The target was the acyl-CoA thioester hydrolase YbgC, and the site was a surface formed by strands and neighbouring helices. The binder was a 122-residue nanobody, numbered sequentially along its chain rather than by an antibody scheme. All structures and outcomes described here were computed, and none was measured.

Target sequence: MFSWPIRVYYEDTDAGGVVYHGQYLAFLERARTEMLRERGFHQQRLLEEQLGFVVRKLTIDYHHPARLDDLLEVRSEITDIRRASLTFTQTLMHKNGTLLCRAEVLVACVNISLMKPVALPESIVAEFKQ

Starting nanobody: QVQLQESGGGLVQAGGSLRLSCAASGTDFSIIMAGWYRQAPGKEREFVATILSLGTIIYADSVKGRFTISRDNAKNTVYLQMNSLKPEDTAVYYCAVLVEGEDDGGYSKSYWGQGTQVTVSS

The predicted pose of the binder on its target:
Amino acid sequence: MFSWPIRVYYEDTDAGGVVYHGQYLAFLERARTEMLRERGFHQQRLLEEQLGFVVRKLTIDYHHPARLDDLLEVRSEITDIRRASLTFTQTLMHKNGTLLCRAEVLVACVNISLMKPVALPESIVAEFKQ
Amino acid sequence: QVQLQESGGGLVQAGGSLRLSCAASGTDFSIIMAGWYRQAPGKEREFVATILSLGTIIYADSVKGRFTISRDNAKNTVYLQMNSLKPEDTAVYYCAVLVEGEDDGGYSKSYWGQGTQVTVSS
């Protein structure tokens, strides 16, 4: 289980101090990026190999709103590994233990030069396979 | 099911600028990745620029600092602003997209435009 902290800033919120629905996606994306980085899979290194990750499908359930100046935690786990895709299960928690949202994110590995899905690098599969 | 129409190509002097547009049309599609590619005579098609999920942008080294890719989601249109053009940029430029269709079994599919000619004279 990977954990990443998030502070809600003014730019994340509407006039009432409530986080925009779309901003939750950015919080979750940062956590996925940092989860891969912690294991040595930097975005820049992958790009040098002409590989990228794209979100194919995202399902998100909103439970409670996040607000300005909240301290949050994204908990991330890779729950499925296919030849050319990873499924992340992510929860966004308030520091007080309240569940704010839950998401499943299907991410495809693509070759950017060919504009097509390709197999995940064996190193990523080995690192996250159980 | 998805059709791409490039426009904005033409003849320009070295040092000049062009803006390419790629309009996507069709039914029941979502673009999850978009990009520009080019093919010069006698050479293989090469990557120019792409927009990935959440707005990550990648450029080929040969165009960094001169070209800018952008996207208007409301119009399903992708743009390539090309500045400081060089004769080496002469090519047919292709727009490409990766889409997720409702009824195609959950597999992503790529679509390519017919291309637009860019010619940069010295």

In the starting design, binder Met33 in CDR1 lay against a hydrophobic patch of target Val54, Val110, Ile112 and Met115, which several framework residues also reached. CDR2 ran beside target Val54 and Val55, while Glu100 in CDR3 formed a salt bridge with target Arg56. Each variant was built from and compared with the current lead, initially this design.

The first variant combined Leu54→Phe in CDR2 with Ser108→Gly in CDR3, and the predicted effect was negative. Binder residue 54 moved from target Glu29 to Leu25 and Val55, while glycine lacked the hydroxyl with which Ser108 could hydrogen-bond to target Arg56. Binder Tyr107 gained contacts with target Ala84 and Pro117. Neither change could be blamed alone.

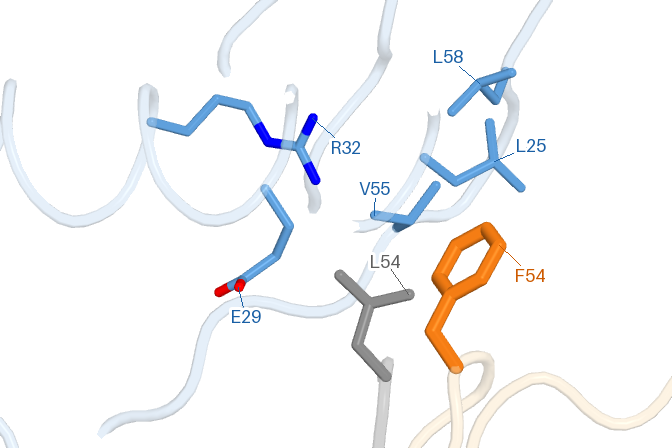
Leu54→Phe is shown with target Leu25, Glu29, Arg32, Val55 and Leu58, with the old side chain gray, the new one orange and target residues blue. Throughout, dashed lines are the polar contacts of just the one model drawn; the text counts only contacts that most of the models share.

With Ser110→Glu in CDR3, the modelled interaction became much weaker. The serine had only grazed target Met115, whereas glutamate lay against both Met115 and Lys116 without forming a salt bridge. Placing a charge beside the hydrophobic patch may have cost more than the added contact repaid.

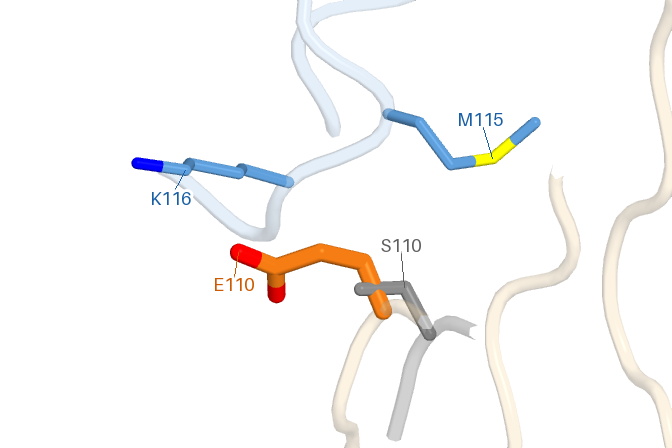
Ser110→Glu is shown with target Met115 and Lys116.

Ile32→Thr in CDR1 made the nanobody less likely to bind, by the model. Isoleucine had rested against target Arg56, but the smaller, more polar threonine kept no consistent contact, probably because it fell short of that residue.

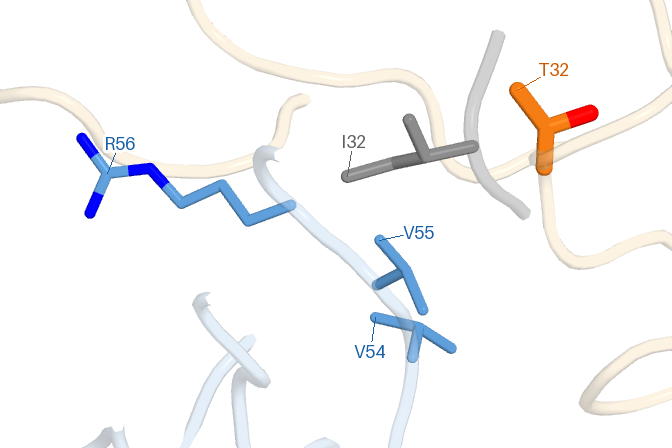
Ile32→Thr is shown with target Val54, Val55 and Arg56.

Ser108→Asn in CDR3 had a negative predicted effect. Both side chains hydrogen-bonded to target Arg56, so the contacts did not explain the difference.

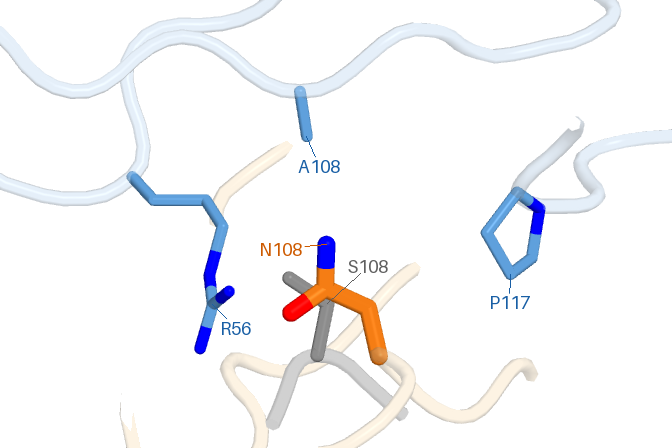
Ser108→Asn is shown with target Arg56, Ala108 and Pro117.

Ser53→Asp and Ile58→Met, made together in CDR2, weakened the modelled interaction. Aspartate kept the hydrogen bond to the backbone of target Val55 but lost the contact with Val54, and methionine met the same target residues as isoleucine, Leu47 and Ile112. A charge near the valines may have been unfavorable, although the changes were not separated.

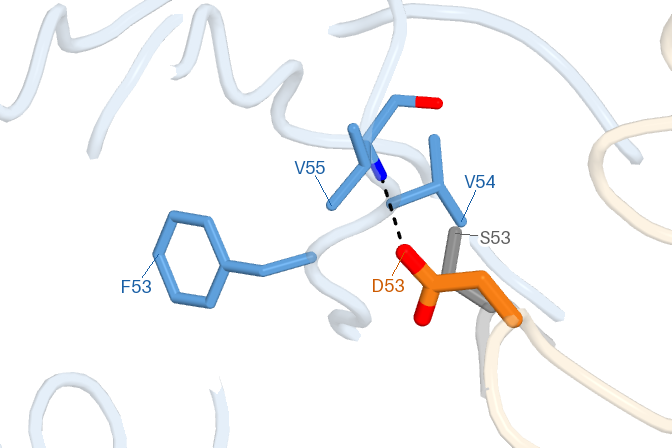
Ser53→Asp is shown with target Phe53, Val54 and Val55.

For Val97→Ile in CDR3, the predicted effect was negative. Either residue only brushed target Met115, leaving the cause unclear.

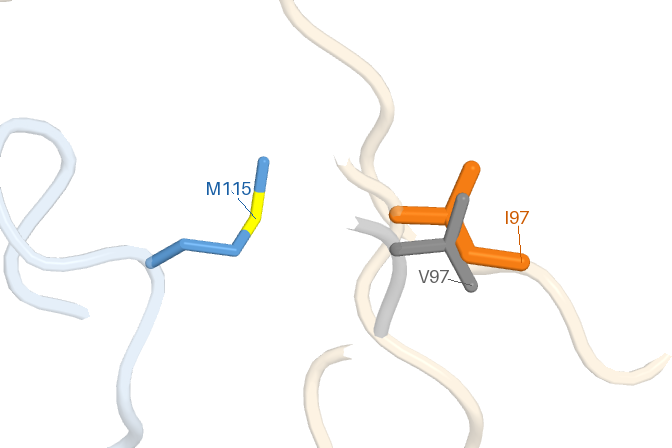
Val97→Ile is shown with target Met115.

Gly35→Ser in CDR1 left the design far less likely to bind, by the model. Glycine had made marginal contact with target Met115, and with serine the nanobody could not be placed reliably. There may have been no room for a side chain here.

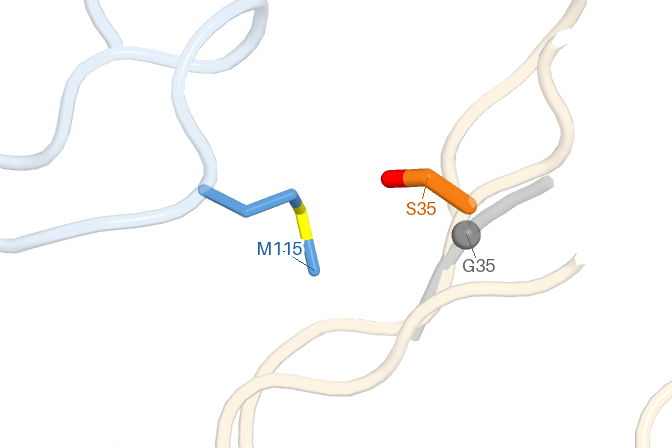
Gly35→Ser is shown with target Met115.

Ile32→Tyr in CDR1, paired with Tyr107→Phe in CDR3, strengthened the modelled interaction, and this variant became the current lead. Where isoleucine had reached only target Arg56, tyrosine also covered Val54 and Ala108, and binder Leu98 gained contacts with target Val110 and Met115. Residue 107 stayed at the fringe of target Arg56. The broad ring at 32 offered a plausible explanation, but neither change was tested alone, and both were carried forward.

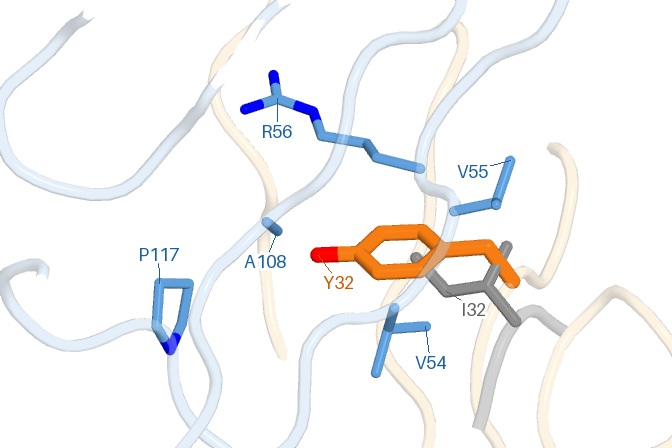
Ile32→Tyr is shown with target Val54, Val55, Arg56, Ala108 and Pro117.

The predicted effect of Leu98→Ile in CDR3 was strongly negative. Both isomers touched target Val110, Met115 and Pro117, but elsewhere binder Leu52, Leu54 and Glu100 lost packing against target Val54, Val55 and Arg56, respectively. Branching closer to the backbone may have shifted how the nanobody sat.

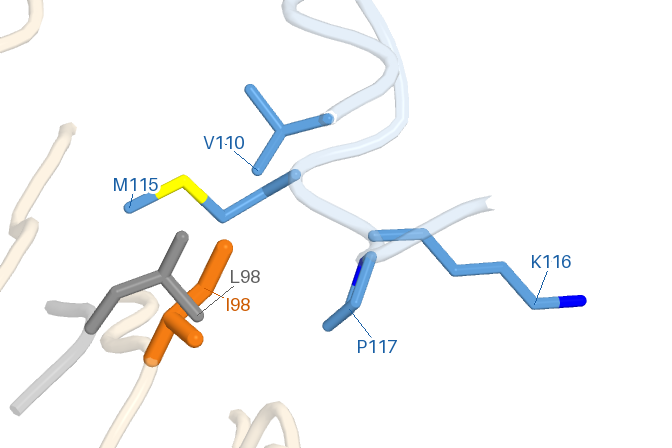
Leu98→Ile is shown with target Val110, Met115, Lys116 and Pro117.

Gly105→Ser in CDR3 left the modelled interaction essentially unchanged and was not kept. Glycine had made no persistent contact, and serine merely skimmed target Arg83 and Ala84.

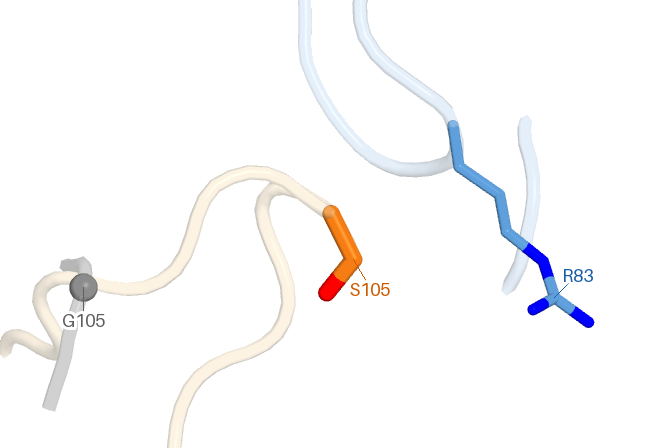
Gly105→Ser is shown with target Arg83, with the old binder overlaid on the new pose.

With Leu54→Ile in CDR2, the design was less likely to bind, by the model. Leucine lay against target Val55 in the current lead, whereas isoleucine met Leu25 and Glu29 instead. Together with the earlier phenylalanine variant, this suggested a preference for leucine's shape over hydrophobicity alone.

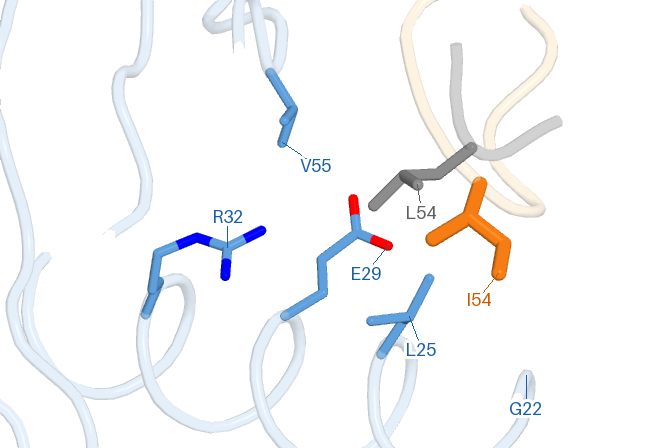
Leu54→Ile is shown with target Gly22, Leu25, Glu29, Arg32 and Val55.

Combining Leu52→Pro in CDR2 with Leu98→Gly in CDR3 made the modelled interaction far weaker. No dependable pose emerged. Leu52 had covered target Val54, and Leu98 had covered target Val110, Met115 and Pro117. Losing either leucine could have been responsible, as could the backbone restraint imposed by proline.

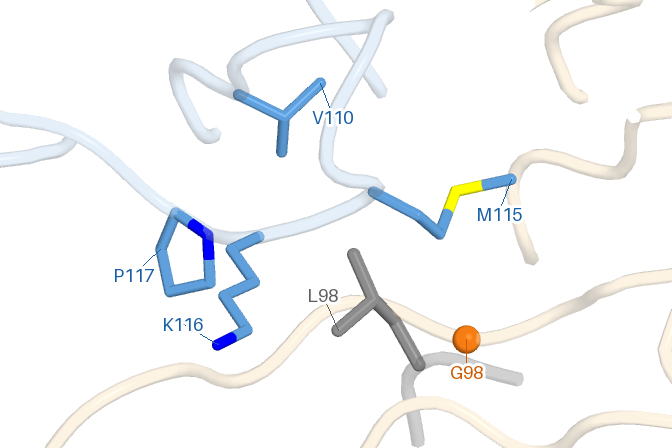
Leu98→Gly is shown with target Val110, Met115, Lys116 and Pro117.

Gly106→Asp in CDR3 had a positive predicted effect and joined the current lead. Glycine had offered a backbone hydrogen bond to target Arg56. Aspartate instead engaged a target loop, lying against Arg82 and Ala84 and hydrogen-bonding to Ser85 and the backbone of Arg83 and Ala84. Binder Gly105 took over the bond to Arg56, and Phe107 reached target Ala119. A short carboxylate is well suited to accepting hydrogen bonds from backbone amides and a hydroxyl, which probably anchored CDR3.

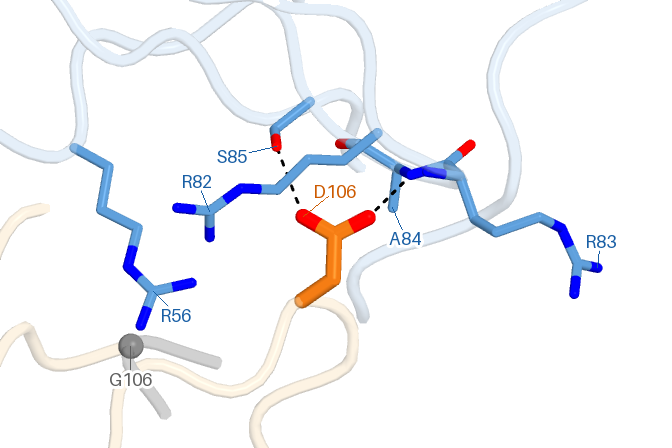
Gly106→Asp is shown with target Arg56, Arg82, Arg83, Ala84 and Ser85, with the old binder overlaid on the new pose.

Gly55→Leu in CDR2 made the design more likely to bind, by the model, and was carried into the current lead. Glycine had made no lasting contact, whereas leucine lay against Ala26 and Glu29 of a target helix and hydrogen-bonded to Glu29 through its backbone. Binder Ser53 switched its hydrogen bond from target Val55 to Glu29, and binder Leu52 met target Gly52 and paired its backbone with that of Val55. Engaging both helix and strand apparently outweighed the contacts that binder Met33 and Leu98 lost with target Ile112 and Val110, respectively.

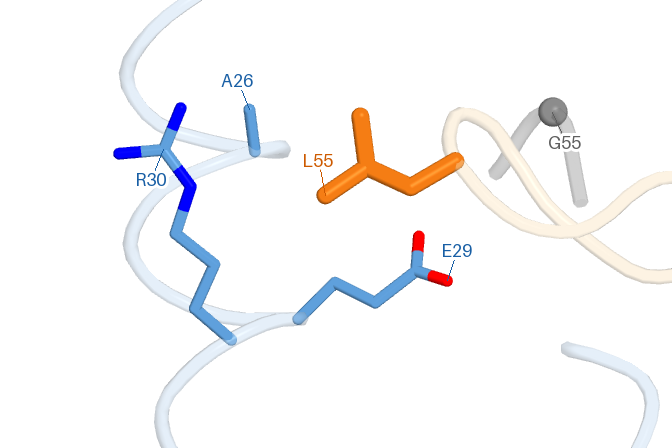
Gly55→Leu is shown with target Ala26, Glu29 and Arg30, with the old binder overlaid on the new pose.

After Tyr32→Trp in CDR1, the modelled interaction was weaker. Tryptophan kept the contacts with target Val54 and Arg56 and added Ala108, but the backbone hydrogen bonds from binder Leu52 to target Val55 and from binder Gly105 to target Arg56 disappeared. The position seemed to need enough bulk to reach the target, yet not so much as to displace neighbouring loops.

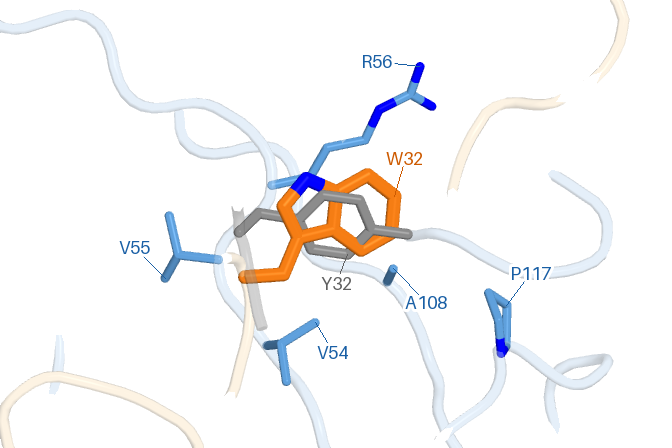
Tyr32→Trp is shown with target Val54, Val55, Arg56, Ala108 and Pro117.

Met33→Ile in CDR1 had a strongly negative predicted effect. Isoleucine retained target Val54 and Met115 but missed Val110, and binder Leu52 lost its backbone pairing with target Val55. The long, flexible methionine probably fitted this patch in a way that a shorter, branched residue could not.

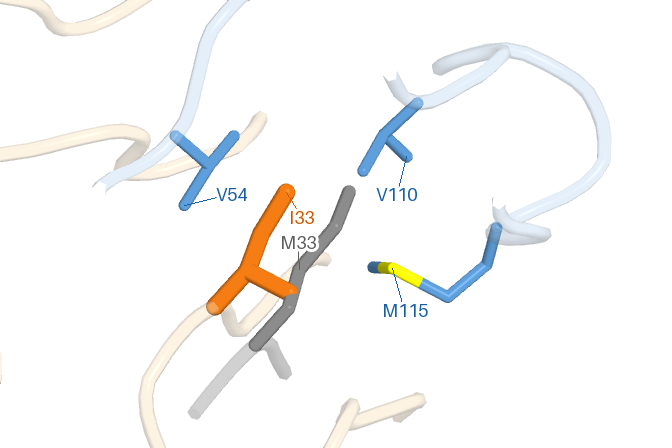
Met33→Ile is shown with target Val54, Val110 and Met115.

The best design overall carried Ile32→Tyr, Gly55→Leu, Gly106→Asp and Tyr107→Phe. By the model, it was far more likely to bind than the starting nanobody, and its interface was predicted with confidence.

Final nanobody: QVQLQESGGGLVQAGGSLRLSCAASGTDFSIYMAGWYRQAPGKEREFVATILSLLTIIYADSVKGRFTISRDNAKNTVYLQMNSLKPEDTAVYYCAVLVEGEDDGDFSKSYWGQGTQVTVSS

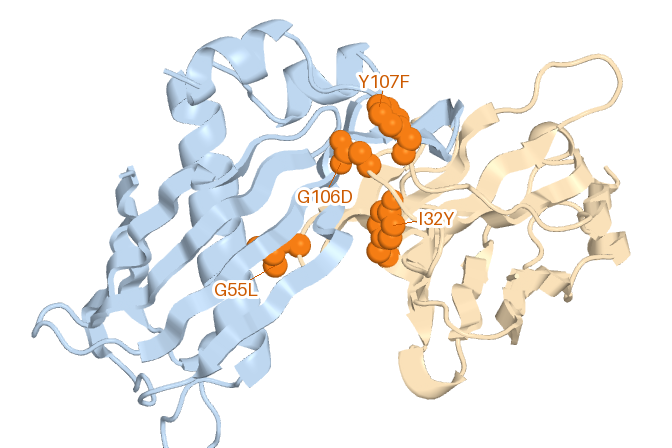
The whole final complex is shown with the target pale blue, the binder pale orange and the side chains that differ from the start as orange spheres.

Overall, the predictions favored a closely fitted nonpolar center, with binder Met33 and Leu98 on the target patch spanning Val54, Val110, Met115 and Pro117, supported by framework Tyr37, Phe47 and Trp112. Around target Arg56, they favored tyrosine at binder position 32, introduced alongside Phe107, and the salt bridge from Glu100 was retained. At the edges, they favored aspartate at binder position 106 for hydrogen bonds to target residues 83 to 85, and leucines at binder positions 54 and 55 against the target helix bearing Glu29, with the CDR2 backbone paired to target Val55. They disfavored serine in place of binder Gly35, glutamate at 110, asparagine at 108, threonine or tryptophan at 32, and isoleucine at 33, 54, 97 or 98, even where such a change looked conservative or added contacts.